Scientist: The target is EngB, a probable GTP-binding protein from unclassified Gammaproteobacteria, and the binder is a nanobody.

The target sequence is MPFSQNSDFMLSAKNIKQFPNDSGIEIAFVGRSNSGKSSAINAILNRRKLAKTSKMPGRTQLVNFFSVRDIDHRIVDLPGYGYAKVSNEIKSDWERMVESYLHSRTSLAGLFITVDSRRGLNDLDKMMLSWTESSSMPTIVLLTKADKISKNLYRQLKSTVDISLPVLSSSLLFSSISGEGVLEAQTQLSNWFSINL

The starting nanobody is QVQLQESGGGSVQAGGSLRLSCVASGSDLRIALADWYRQAPGKQRELVAGIRFGDSTYYGDFVKGRFTISRDNAKNTVYLQMDSLKPEDTAVYYCAAIIRRRGAPGAAYWGHGTQVTVSS

Backbone model:
């Protein structure tokens, strides 16, 4: 069943010191800017404007935390990667924030990686997938915006992506507009959360 | 088909020790993470211990250093070493795990439970 009535914004964090209590289970979303990450979060949580697309990339990237059923079941919206060109120091700051999150959060139990189906995997997507394989992090790739392509094309794109995925990963065709993949993603999210009653 | 099976429960005197095992059976699988829970009659299930990525661990407040969670990835097994047992530890102990398989994102599984009885 949908999560909508018990999903709320908790906080935004600029650094690890601001993260909420690390109890329970967290599921994180990561992806390139404009990969449809905010729309996917909202569709999966059956909310319209809970997660918002960043209007302008800033120098400081925020990690957004949402409660789903209670304070011990959380969704984490990680900063999008692939922002407009910035200095290597700023790019390193993004990498440090995401790396700090992934390595510090004991409650992290699964990852959604959003990928625009028309664009396919980029180098940062592949780097993240490599990390999920080496860490054994449960992961599913949401191939977003599936409503924007023909059936023949999206079968081909999904096949191409699946060949490139690590052995322990999978992909799901997803559209927040048509609803394709939303129930499956909700089922996966509920399943991951079920380890923590 | 993936199954989790707990073993190692039983009866013990207060102050004694038990070691629980939780084995994931199936082909081409890996335990990504695991928790131990317990449930005494008439009470809600409560977290005992969990083991996560990088073998980081956490424990329920009532454990107070008496229990240790560990795992052996080659055997697809998670352990709970329980020392200095008290009658209050009497419960059914359940293993839960997210298990990854080839071509799948990972899924949560629960064992059937094993009874632990601590007599005073």
């Amino acid at each position: 069943m949908p999560f909508s009535q018990n999903s709320d914004f908790m906080l935004s964090a600029k650094n690890i010191k601001q993260f909420p209590n690390d109890s329970g289970i967290e599921i994180a979303f990561v992806g390139r800017s404009n990969s449809g990450k905010s729309s996917a979060i909202n569709a999966i949580l059956n909310r319209r404007k809970l997660a918002k697309t960043s209007k302008m990339p800033g120098r400081t990237q925020l990690v957004n935390f949402f409660s789903v059923r209670d304070i011990d079941h959380r969704i984490v919206d990680l900063p999008g990667y692939g922002y407009a060109k910035v200095s290597n120091e700023i790019k390193s700051d993004w990498e440090r924030m995401v790396e700090s999150y992934l390595h510090s959060r004991t409650s992290l139990a699964g990852l959604f990686i959003t990928v625009d189906s028309r664009r396919g995997l980029n180098d940062l997507d592949k780097m993240m997938l490599s990390w999920t394989e080496s860490s054994s992090m449960p992961t599913i790739v949401l191939l977003t915006k599936a409503d924007k392509i023909s059936k023949n094309l999206y079968r081909q794109l999904k096949s191409t992506v699946d060949i490139s995925l690590p052995v322990l990963s999978s992909s799901l065709l997803f559209s927040s507009i048509s609803g394709e993949g939303v129930l499956e993603a909700q089922t996966q999210l509920s399943n991951w959360f079920s380890i923590n009653l | 088909q993936v199954q989790l099976q707990e073993s190692g429960g039983g009866s013990v005197q207060a102050g004694g020790s038990l070691r629980l095992s939780c084995v994931a059976s199936g082909s081409d699988l890996r335990i990504a993470l695991a928790d131990w829970y317990r449930q005494a009659p008439g009470k809600q299930r409560e977290l005992v211990a969990g083991i996560r990525f990088g073998d980081s661990t956490y424990y329920g407040d009532f454990v107070k250093g008496r229990f240790t969670i560990s795992r052996d990835n080659a055997k697809n097994t998670v352990y709970l070493q329980m020392d200095s047992l008290k009658p209050e530890d009497t419960a059914v102990y359940y293993c839960a795990a997210i298990i990854r398989r080839r071509g799948a994102p990972g899924a949560a599984y629960w064992g059937h439970g094993t009874q632990v009885t601590v007599s005073s």

What is the site?

Colleague: It spans helices around target Trp131 and Ile195, a short strand at Thr139 and Ile140, and neighbouring loops. Numbering is sequential along each chain, not an antibody scheme. Every structure and binding outcome here is predicted rather than measured. Each mutant is compared with the template, the best design so far.

Scientist: What does Phe53Tyr do? In CDR2, the phenylalanine rests against target Ser136, Met137 and Pro138.

Colleague: It is predicted to be harmless, and the template stays. The tyrosine hydrogen-bonds to the backbone of target Leu102 and contacts Trp131, Ser135 and Met137, perhaps an even trade.

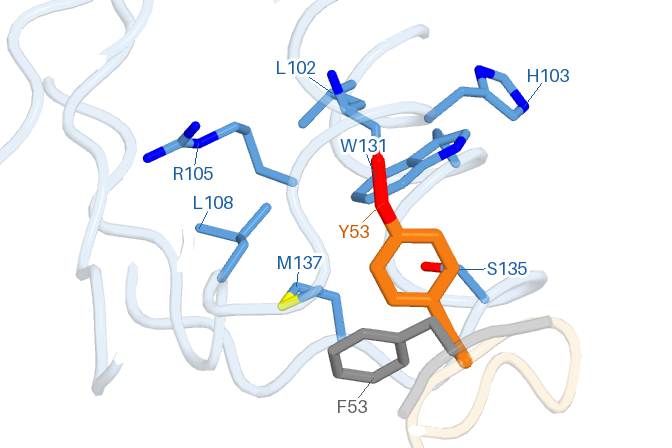
Phe53Tyr near target Leu102, Trp131 and Met137, with the old side chain gray, the new one orange and target residues blue. Each close-up shows one of several predicted models, with close polar atoms joined by dashes; some don't hold up in repeat predictions, and the text doesn't count them.

Scientist: And Gly103Ala in CDR3? The glycine pairs backbone to backbone with target Val167.

Colleague: That mutant ranks worse. The alanine loses this hydrogen bond and only grazes target Leu168 and Ser170, while binder Tyr37 stops packing against target Ile195. In this template, the added methyl may nudge the loop out of register.

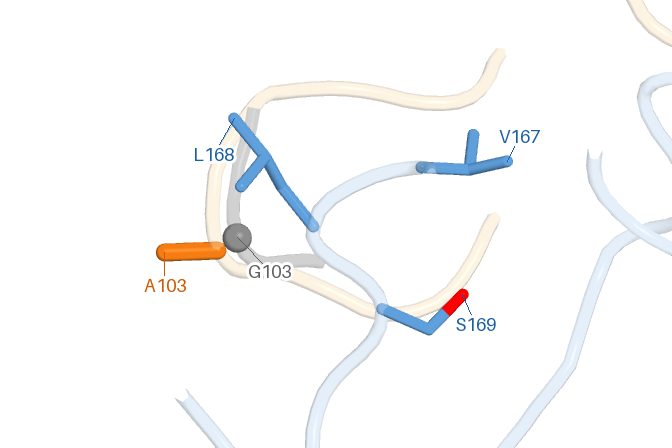
Gly103Ala beside target Val167, Leu168 and Ser169.

Scientist: Ala108 in CDR3 touches target Asn191 and hydrogen-bonds to it through its own backbone. What about Ala108Pro?

Colleague: It is predicted to be very harmful. No reliable binding arrangement emerges, so there are no contacts to inspect. Proline lacks an amide hydrogen and restricts the backbone, though the position may also simply need a small residue.

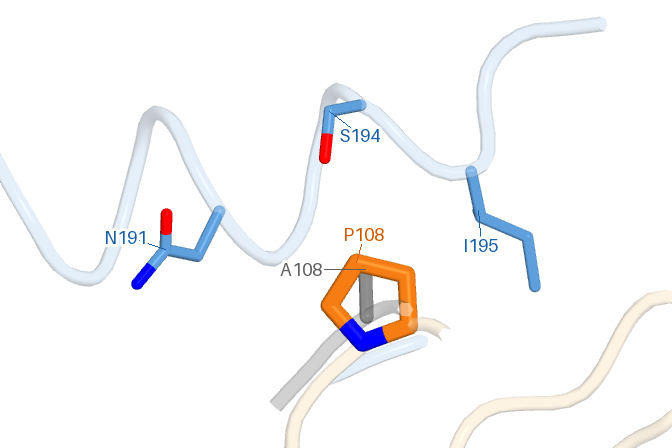
Ala108Pro with target Asn191, Ser194 and Ile195.

Scientist: How do Phe53Asp and Ala104Ile fare together? Phe53 lies against target Ser136 to Pro138, and Ala104 in CDR3 brushes target Leu168 to Ser170.

Colleague: The mutant ranks far worse and cannot be placed with confidence. A charge replacing an aromatic ring could be costly, as could a branched side chain in the loop, but their effects cannot be separated.

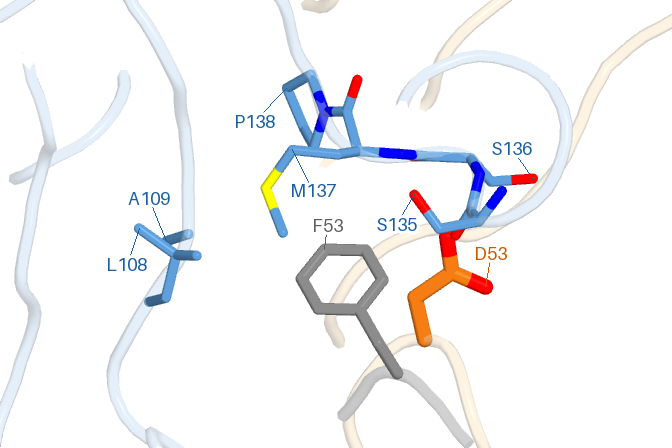
Phe53Asp, laid onto the earlier design's pose, near target Ser136, Met137 and Pro138.

Scientist: What about Ala96Ser with Pro105Gln, both in CDR3? Ala96 contacts target Ile195. Pro105 pairs with the backbone of target Thr139 and leans on Ile140 and Gln188.

Colleague: The modelled interaction gets much weaker, leaving no dependable pose. Both substitutions put polar groups where nonpolar ones meet a target isoleucine, so either could be responsible.

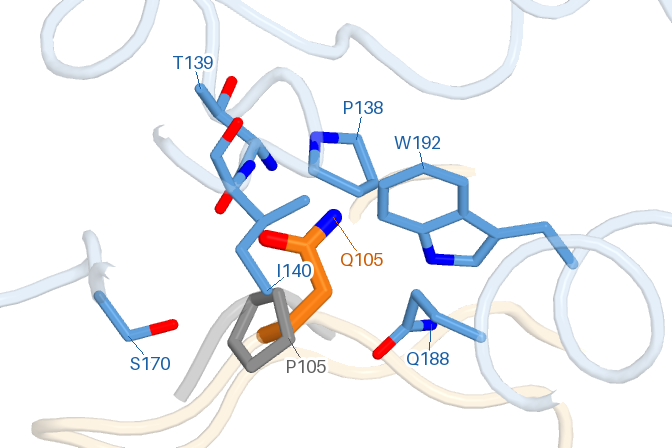
Pro105Gln, laid onto the earlier design's pose, near target Thr139, Ile140 and Gln188.

Scientist: Ala107 in CDR3 only skims target Asn191. What happens with Ala107Glu?

Colleague: It is predicted to be helpful, and this mutant becomes the template. The glutamate makes just glancing contact with target Gln188 and Asn191. Binder Tyr37 loses its packing against target Ile195, and binder Arg100 its salt bridge to target Glu133. These contacts do not explain the gain.

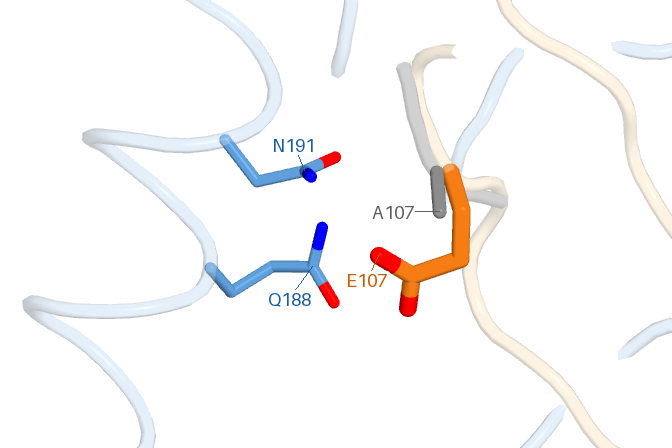
Ala107Glu beside target Gln188 and Asn191.

Scientist: And Arg30Ser in CDR1? In this template, the arginine forms a salt bridge with target Glu133, hydrogen-bonds to its backbone, and touches Ser136 and Leu168.

Colleague: The mutant is predicted to bind more weakly. Serine makes no lasting target contact, and binder Ala32 loses touch with target Ser136, although binder Arg100 regains its salt bridge. Serine is probably too short to stand in for arginine, and it lacks the charge.

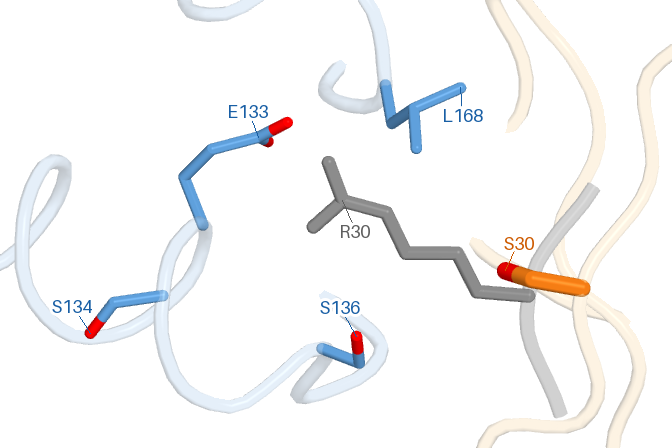
Arg30Ser near target Glu133, Ser136 and Leu168.

Scientist: What does Ala104Pro do, given the alanine's light contact with target Leu168, Ser169 and Ser170?

Colleague: It ranks far worse, with no trustworthy placement on the target. Proline may distort the stretch of CDR3 that pairs with the target's backbone. A residue can matter to loop shape while touching very little.

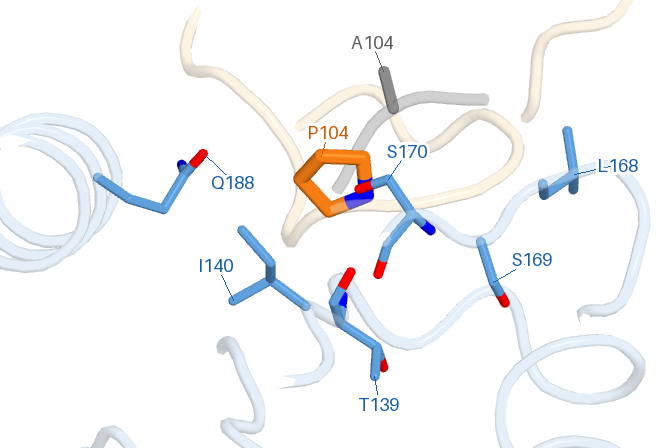
Ala104Pro, laid onto the earlier design's pose, near target Leu168, Ser169 and Ser170.

Scientist: Ser56 in CDR2 just reaches target Thr106. What about Ser56Arg?

Colleague: The modelled interaction gets stronger, so Arg56 joins Glu107 in the template. The arginine hydrogen-bonds to target Thr106 and the backbone of His103. Its length probably carries hydrogen-bond donors across a gap that serine cannot span.

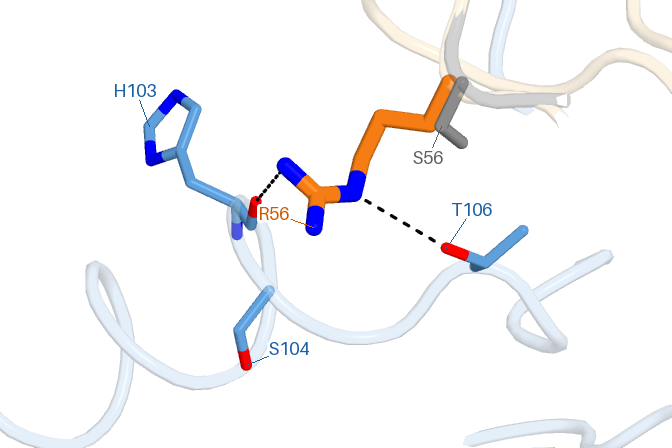
Ser56Arg with target His103, Ser104 and Thr106.

Scientist: And Gly106Tyr in CDR3? The glycine's backbone hydrogen-bonds to target Gln188 and Trp192.

Colleague: It is predicted to bind much more weakly. The tyrosine presses against target Pro138, Gln188 and Trp192 and hydrogen-bonds to the Leu168 backbone, but the pose shifts. Some contacts appear elsewhere, while binder Ala32 leaves target Ser136, binder Leu33 leaves target Ala109, and binder Tyr37 loses its hydrogen bond to target Ile195. The ring seems to fit only by displacing the nanobody.

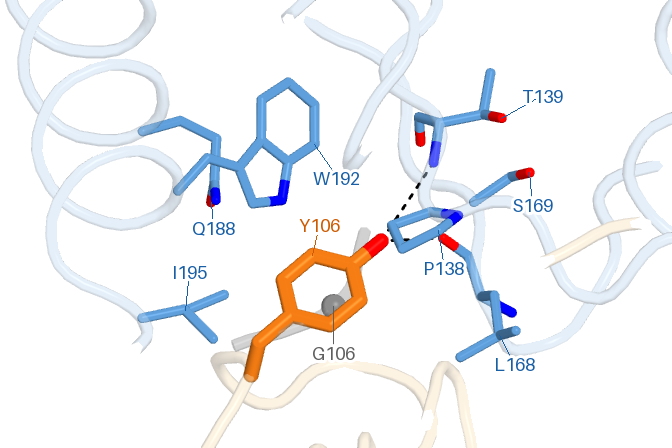
Gly106Tyr among target Pro138, Leu168, Gln188 and Trp192.

Scientist: How does Ala108Leu fare, where the alanine has its packing and backbone hydrogen bond with target Asn191?

Colleague: That substitution is predicted to be very harmful, and no convincing complex forms. Leucine keeps the amide hydrogen that proline lacks, so limited room is a plausible explanation for both results.

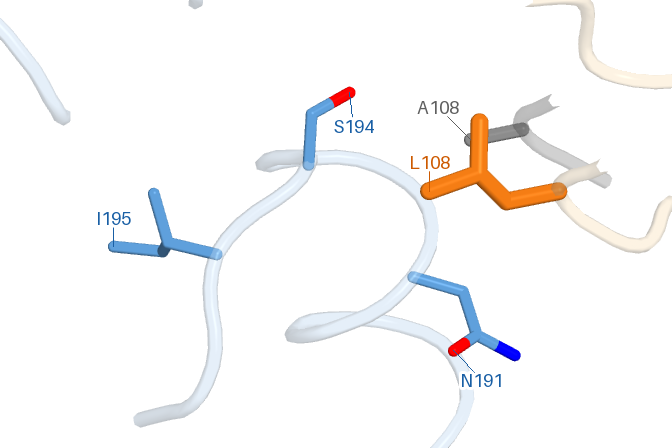
Ala108Leu beside target Asn191, Ser194 and Ile195.

Scientist: What about Pro105His? The proline pairs with target Thr139 and sits against Ile140 and Gln188.

Colleague: The mutant ranks far worse. Histidine keeps the backbone pairing and the Ile140 contact, and it touches and hydrogen-bonds to target Ser170. However, the Gln188 contact goes, and binder Leu33 loses target Ile195. Proline's compact, rigid ring may hold the loop in a way that an added hydrogen bond cannot replace.

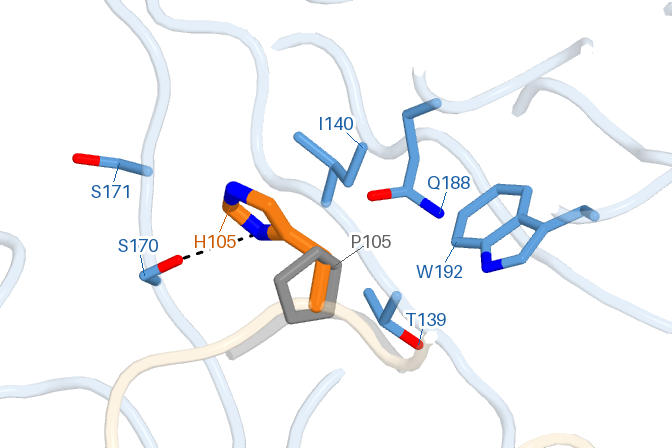
Pro105His near target Thr139, Ile140, Ser170 and Gln188.

Scientist: Leu33 in CDR1 nestles against target Ala109 and Ile195. What does Leu33Asp do?

Colleague: The modelled interaction gets far weaker, and the pose becomes uncertain. Aspartate would probably have to shed water to enter this nonpolar patch, with nothing to balance its charge.

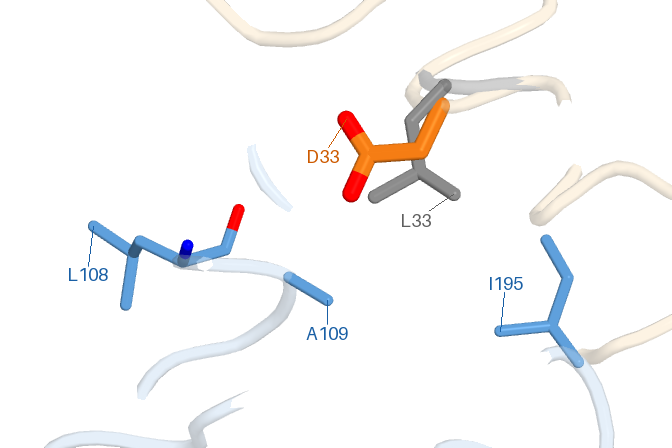
Leu33Asp, laid onto the earlier design's pose, near target Leu108, Ala109 and Ile195.

Scientist: And Phe53Tyr together with Gly103Ala? In this template, Phe53 touches target Met137, and Gly103 pairs with the backbone of target Val167.

Colleague: The mutant is predicted to bind more tightly, and both substitutions enter the template. Tyr53 hydrogen-bonds to target His103 and Trp131 and packs against them and Ser135. Binder Ala103 keeps the Val167 pairing, and binder Ala104 gains a backbone pairing with target Leu168. Neither substitution helps alone in the starting design, so the gain may depend on their combination or on the Arg56 and Glu107 now present.

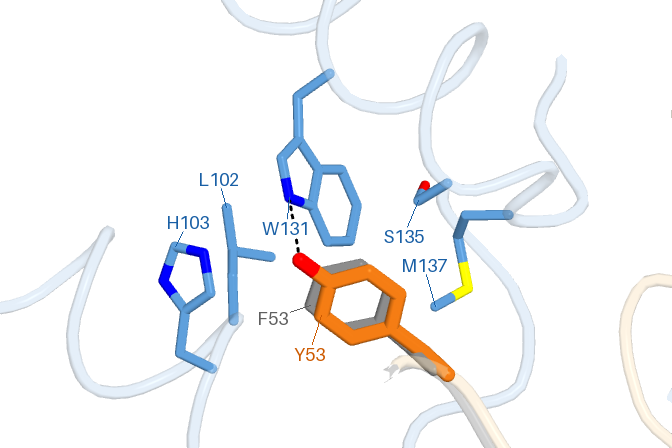
Phe53Tyr with target His103, Trp131, Ser135 and Met137.

Scientist: What happens with Leu33Ile, where the leucine meets target Ala109 and Ile195?

Colleague: It ranks about the same, so the template keeps leucine. Isoleucine touches the same residues, suggesting that nonpolar character matters more here than exact branching.

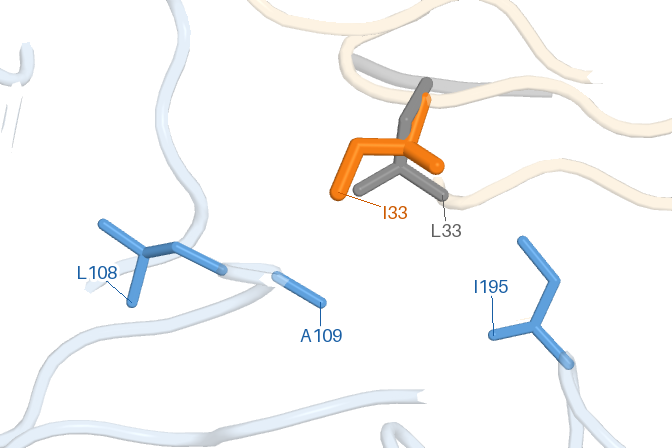
Leu33Ile beside target Leu108, Ala109 and Ile195.

Scientist: How about Ala32Asn with Ala103Gly? Ala32 in CDR1 contacts target Ser136 and Pro138, and Ala103 pairs with target Val167.

Colleague: Together they are predicted to be very harmful, with no reliable pose. Glycine at 103 supports a pose in earlier templates, which makes crowding by Asn32 a reasonable suspicion, but this mutant does not isolate it.

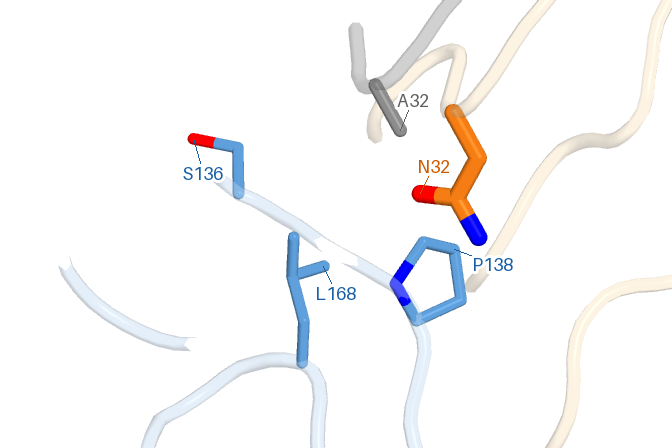
Ala32Asn near target Ser136, Pro138 and Leu168.

Scientist: Which design is best overall?

Colleague: The one carrying Phe53Tyr, Ser56Arg, Gly103Ala and Ala107Glu. It ranks far better than the start, and its interface is predicted with confidence.

Its sequence is QVQLQESGGGSVQAGGSLRLSCVASGSDLRIALADWYRQAPGKQRELVAGIRYGDRTYYGDFVKGRFTISRDNAKNTVYLQMDSLKPEDTAVYYCAAIIRRRAAPGEAYWGHGTQVTVSS

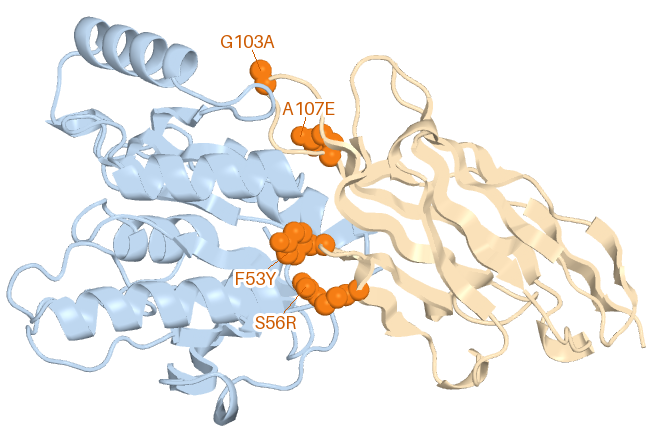
The whole final complex, with the target pale blue, the binder pale orange and side chains that differ from the start as orange spheres.

Scientist: What does this target want from a binder?

Colleague: The predictions favor a CDR3 that binds largely through its backbone. Binder positions 103 to 105 pair with target Val167, Leu168 and Thr139, while Gly106 and Ala108 hydrogen-bond to the helix bearing target Gln188, Asn191 and Trp192. Small residues suit these positions, with proline at 105.

They also favor nonpolar side chains around target Pro138 and Ile195, supplied by binder Ala32, leucine or isoleucine at 33, Ala96, Ile98 and Trp110. Long arginines at binder positions 30, 56 and 100 reach the target's backbone. Glu107 is favored for unclear reasons, and Tyr53 with Ala103 is favored as a pair in the later template. The predictions argue against charge at 33, serine at 30, bulk at 106 or 108, proline at 104 or 108, and replacing Pro105.